# Editing a minibinder against a lipoyl-binding domain

The target is the lipoyl-binding domain of the glycine cleavage system H-like protein from Chlamydia pneumoniae.

Target sequence: VVRLGLTEKMQKNLGAILHVDLPSVGSLCKEGEVLVILESSKSAIEVLSPVSGEVIDINLDLVDNPQKINEAPEGEGWLAVVR

Starting binder, the first reference: MLTLVQDRYRLAAYEVAGGWRLILARRNRSEDAALLEIYLQSSDGLSDEEIERIMRVYDRKAPRYERALN

Modelled complex:
């Protein structure tokens, strides 16, 4: 079971996060394939799944509050949990 | 600290409390100019072998991150 997110330094490099595309809980993921897409004021970045398995949780708060990735990336701004 | 260095890329993994930080950068460039930097947390822990496998996943896909910073 692995929780992933951006580090403090990475969110700073990307700038303000405007939109997050999250997977569905219960969906299957494959290592190296896109798990989360982040859109910032500067660019878009794809966060890939580190493992092949199942998405068991997502941070739904980011749908309406993508700025939490900037405010607390290593706390409330987590992205997804896979197993 | 674990590292994986290829022709164009360097991937480093730092063990921290409860998990790991993975940093992807161009070889011979500062980690301050990282292409991607993420954390991975696991309550059961990630062994060195597991994190090395994950590093190879991101190393294989590294070119996709070059355009995001330009």

All structures here are predicted, and the binding outcomes are computed from them rather than measured.

## The binder's pairing strand and its surroundings

Assume V5->E/R29->A/I38->V is introduced into the binder. Is binding predicted to drop?

Result: No, it is predicted to stay about level, and the start remains the reference. Binder positions 5 and 29 make no lasting target contact before or after. Position 38 lies on the binder's fourth strand, which pairs with a target strand. There I38 only grazes target G5, L6 and T7, whereas the smaller valine rests against target L4, with no evident net benefit.

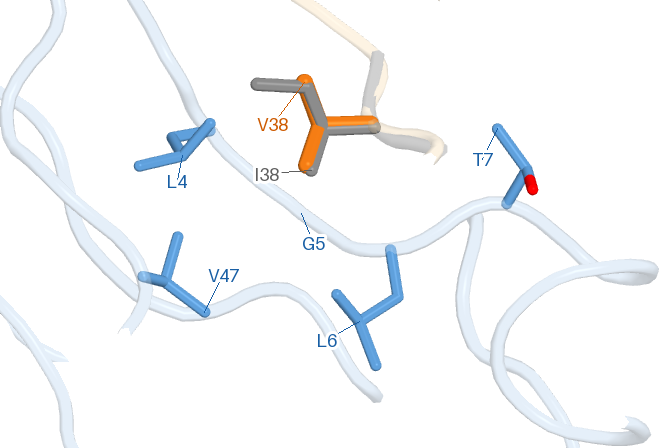
The I38->V site beside target L4, G5, L6, T7 and V47, with the old side chain gray, the new one orange and target residues blue. Each close-up shows one of several predicted models, with close polar atoms joined by dashes; only those that persist from model to model count as bonds in the text.

True or false: with E37->S/Y39->R/Q41->E, the binder is predicted to bind less well than the reference.

Result: False; predicted binding is slightly better, and this mutant becomes the reference. All three strand positions keep their backbone hydrogen bonds. R39 trades the tyrosine's broad packing for a salt bridge with target E74, E41 adds one with target R3, and S37 leaves target K9 while still hydrogen bonding to target T7. Matching the target's charges may help, though no single edit can be credited.

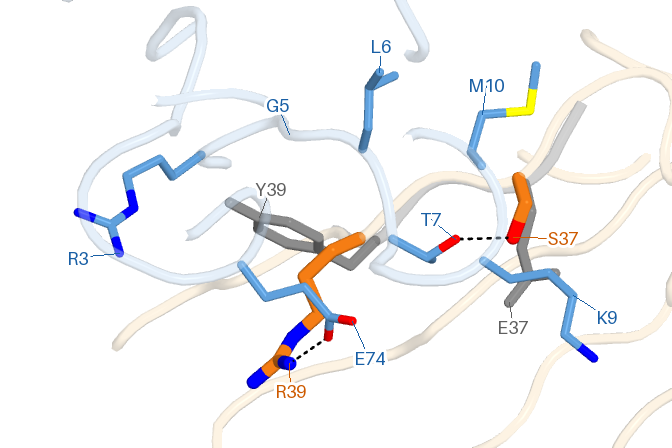
Y39->R and E37->S, with target R3, G5, T7, K9, M10 and E74.

Is the E31->P/S37->N/R64->E mutant predicted to bind less or more avidly than the reference?

Result: Far less avidly in the prediction, so the edits are dropped. On the binder's helix, R64 forms a salt bridge with target E46 and lies against target L48; glutamate does neither. N37 keeps the serine's contacts, and loop residue P31 loses only a faint touch on target K9. The charge reversal near an acidic target residue is the likeliest cause, although it is not tested alone.

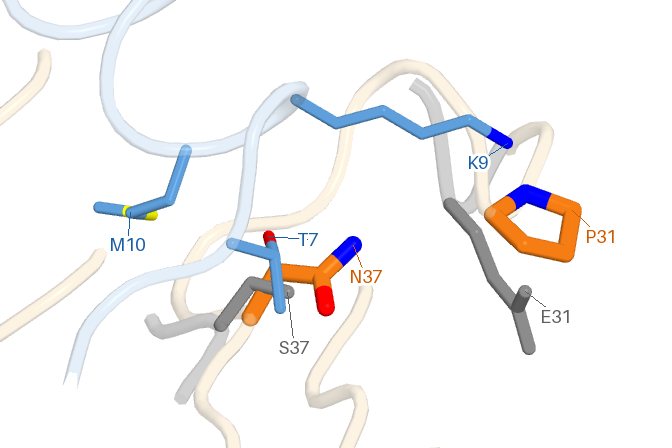
S37->N and E31->P, with target T7, K9 and M10.

Suppose the binder carries R21->D/I38->V. Is binding expected to weaken?

Result: No, it is expected to stay about the same, and the reference stands. On the binder's third strand, D21 still touches target T7, but the arginine's salt bridge with target E74 gives way to two neighboring negative charges. Either residue at 38 meets target L4. The lost bridge seems dispensable, perhaps because binder R39 still pairs with that glutamate.

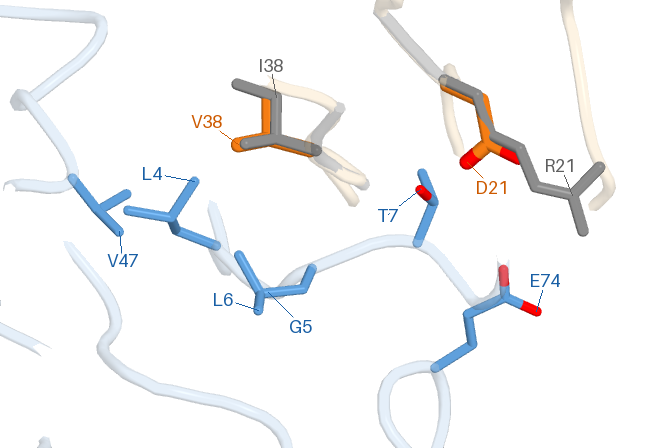
I38->V and R21->D, with target L4, T7, V47 and E74.

True or false: S37->E/R39->A leaves predicted binding weaker than that of the reference.

Result: True; the mutant is modelled to bind less well and is set aside. A39 keeps its backbone bond to target G5 but cannot reach target E74. E37 gains contact with target K9 while losing the side-chain hydrogen bond to target T7. Either loss could contribute.

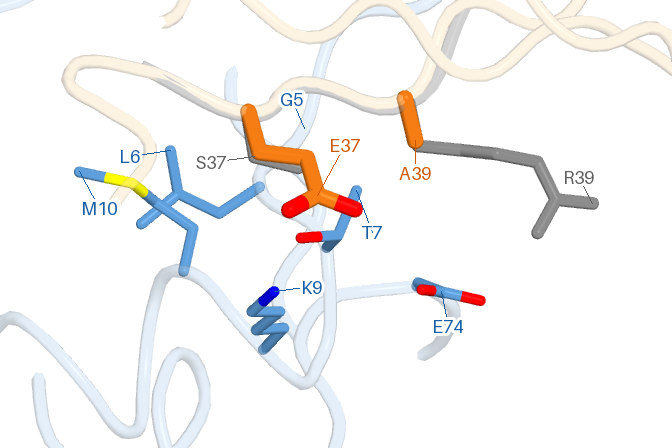
S37->E and R39->A, with target G5, T7, K9, M10 and E74.

## The strand and its flanking loops

Would you expect R21->D/N28->G/A34->P to bind less or more avidly than the reference?

Result: More avidly, by prediction, and all three edits are carried forward. In the loop before the pairing strand, A34 only brushes target N13, whereas P34 makes a backbone hydrogen bond to it, replacing one from binder D32. Position 28 stays off the target, and D21 again sits near the like charge of target E74. Since R21->D appears earlier in a neutral mutant, the loop edits are the likelier contributors, perhaps through proline's rigidity or glycine's ease in turns.

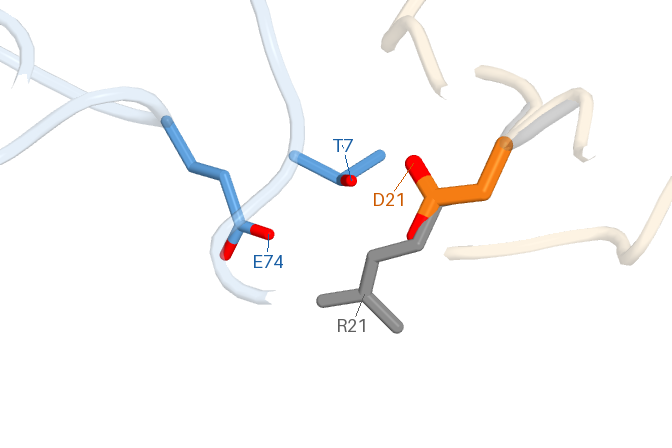
R21->D, with target T7 and E74.

Assume L36->I/R39->F is introduced. Does predicted binding fall?

Result: No, it is predicted to hold roughly steady, and the reference is unchanged. On the strand, I36 settles against target M10, I45 and V47, where leucine makes only glancing contact. F39 still touches target E74 but cannot form a salt bridge. Added hydrophobic packing may offset the lost charge pair, or neither may matter much.

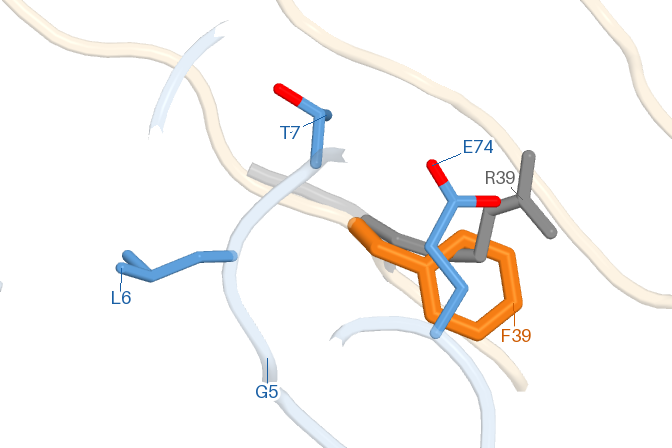
R39->F, with target G5, L6, T7 and E74.

True or false: with I38->V/S43->P, the binder is no longer expected to match the reference.

Result: False; computed binding improves slightly, making this the new reference. In the loop after the strand, P43 rests on target V1, where serine has no lasting contact. V38 meets target L4 as isoleucine does, and binder P34 gains contact with target K9 and M10. Because I38->V also occurs in two neutral mutants, the new proline is the more plausible source of the gain.

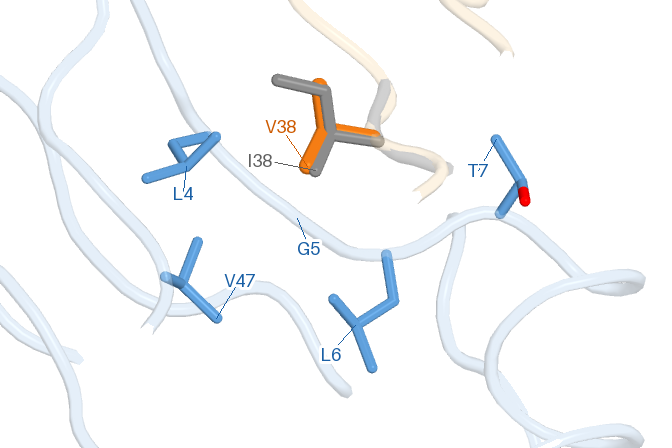
I38->V, with target L4, G5, L6, T7 and V47.

## The strand and helix together

Does L35->I/R39->Q/V57->N bind less or more avidly than the reference in the prediction?

Result: About equally avidly, as modelled, so it is not kept. Q39 touches target E74 without the salt bridge. On the helix, N57 replaces valine's packing against target E31 with a hydrogen bond and also reaches target G32. Binder position 35 remains marginal to the interface. Again, a sizeable uncharged residue at 39 appears tolerable.

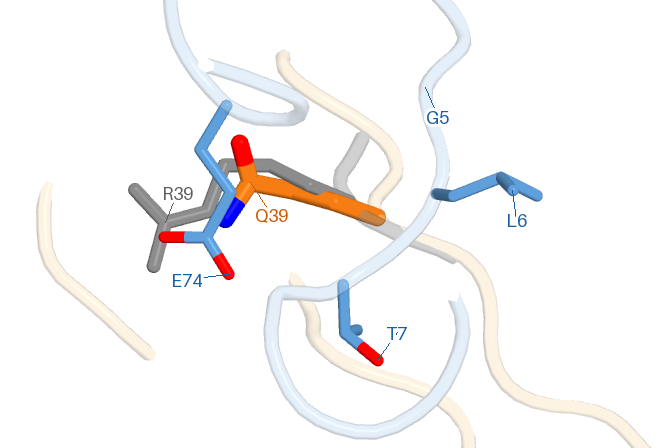
R39->Q, with target G5, L6, T7 and E74.

Suppose P34->A/R60->E/K61->S is introduced. Is binding predicted to drop?

Result: Yes, it is predicted to drop, and the reference stays. On the helix, E60 loses the arginine's salt bridge with target E31, and the short S61 gives up most of the lysine's contact with target G32 and L48. A34 keeps the backbone bond to target N13 but loses proline's packing against target K9, M10 and N13. With two patches thinned at once, the cost cannot be assigned to one edit.

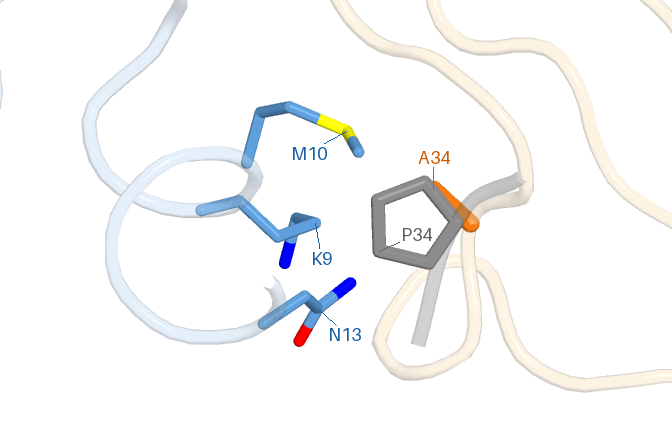
P34->A, with target K9, M10 and N13.

True or false: the S37->E/V38->L mutant is predicted to bind less well than the reference.

Result: True; its predicted binding is weaker, and it is discarded. E37 keeps the bonds to target T7 and gains a salt bridge with target K9, but binder D32 loses its own bridge to that lysine. The larger L38 contacts target V47 instead of target L4. The new charge pair may merely displace an existing one, and leucine may suit this strand less than a beta-branched residue does.

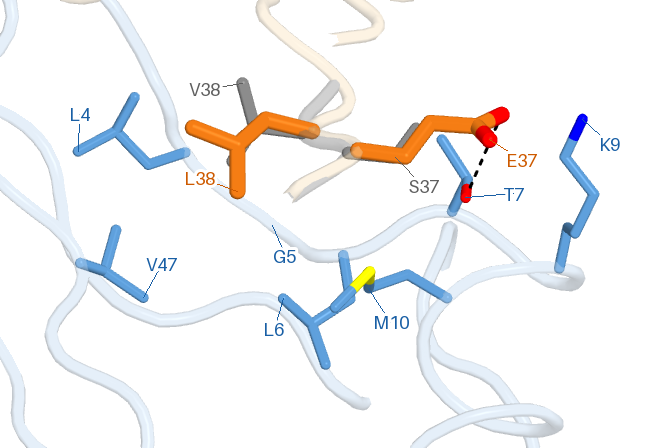
S37->E and V38->L, with target L4, T7, K9, M10 and V47.

Is P34->A/R39->Y/V57->I expected to bind less or more avidly than the reference?

Result: Less avidly, according to the prediction, so the reference holds. A34 only skims target M10 and N13, without proline's packing or backbone bond. Y39 touches target E74 but lacks the salt bridge, while I57 meets target E31 just as valine does. Both mutants that remove P34 fare worse, which suggests that the proline matters, though neither isolates it.

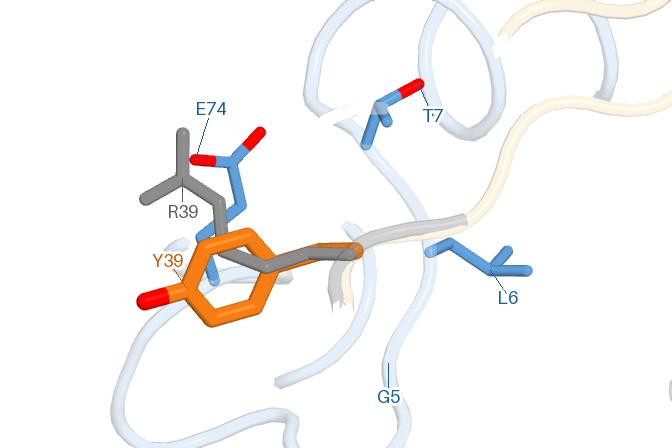
R39->Y, with target G5, L6, T7 and E74.

## The helix and the interface rim

Assume the binder receives L11->A/D59->L. Is binding predicted to decline?

Result: No, it is predicted to rise slightly, and this mutant becomes the reference. Neither position 11, on the binder's second strand, nor 59, on its helix, makes lasting target contact before or after. The contacts do not explain the gain; an effect on the binder's own fold is possible.

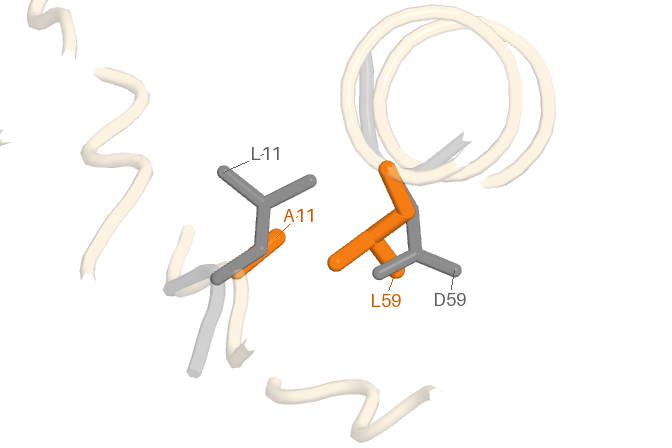
L11->A and D59->L, with no target residue near enough to be drawn.

True or false: with Y58->M/R60->K, predicted binding falls short of the reference.

Result: False; it is modelled to bind about as well, and the edits are not adopted. On the helix, Y58 hydrogen bonds to the backbone of target L48 and lies against target L48 and P50, while R60 pairs with target E31. Neither replacement holds a steady contact. Those interactions may be dispensable, or regained packing by binder P34 and L40 may compensate.

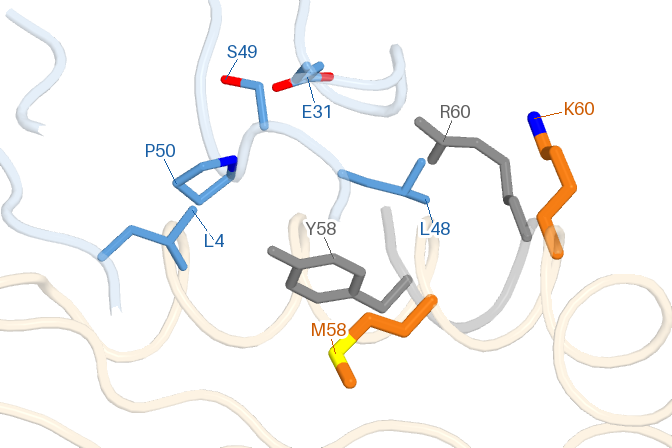
Y58->M and R60->K, with target L4, E31, L48, S49 and P50.

Would L4->A/S42->A/L69->M be predicted to bind less or more avidly than the reference?

Result: About equally avidly in the prediction, leaving the reference in place. Binder positions 4, on the first strand, and 69, on the helix, have no lasting target contact with either residue. In the loop, A42 lacks the hydroxyl that bonds serine to the backbone of target V1, a loss that appears to cost little here.

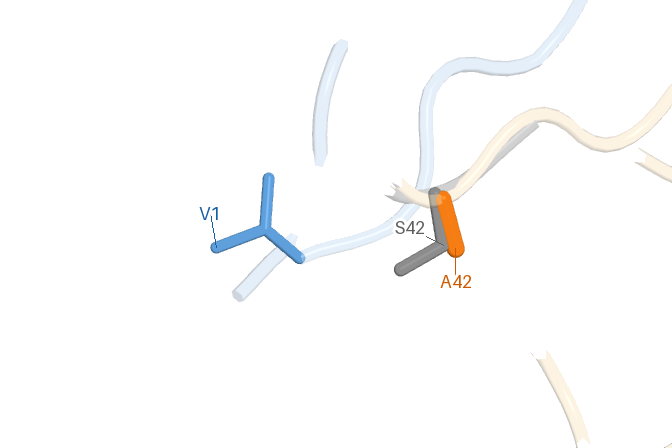
S42->A, with target V1.

## The whole interface

The best design carries L11->A/R21->D/N28->G/A34->P/E37->S/I38->V/Y39->R/Q41->E/S43->P/D59->L. Its interface is modelled with confidence, and its mostly slight gains add up to far better predicted binding than the start.

Final sequence: MLTLVQDRYRAAAYEVAGGWDLILARRGRSEDAPLLSVRLESPDGLSDEEIERIMRVYLRKAPRYERALN

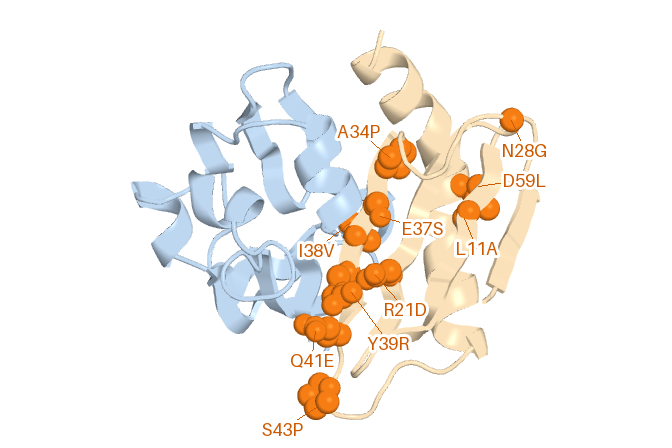
The final complex, with the target pale blue, the binder pale orange and side chains that differ from the start as orange spheres.

The predictions favor a binder strand whose positions 37, 39 and 41 pair backbone to backbone with target T7, G5 and R3. The favored combination has a small polar serine at 37, arginine at 39 facing target E74, and glutamate at 41 facing target R3. Phenylalanine or glutamine at 39 is tolerated alongside other edits. Between these, binder positions 38 and 40 supply hydrophobic packing: valine or isoleucine against target L4, and leucine against target V2 and P50. In the flanking loops, the favored designs have proline at 34 by target N13, proline at 43 by target V1, and an acidic residue at 32 for target K9.

On the binder's helix, the predictions favor long basic side chains, with R53 facing target E31, K61 lying on target G32 and L48, and especially R64 facing target E46. Binder I54 and Y65, never edited, add packing against target P50 and V51 and against target I45 and L48, respectively.

The predictions weigh most heavily against the mutant with an acid at binder position 64. They also disfavor mutants that remove P34, restore glutamate at 37, shrink 39 to alanine, or strip the positive charges from 60 and 61 together. Each of these warnings is an inference from edits made in combination.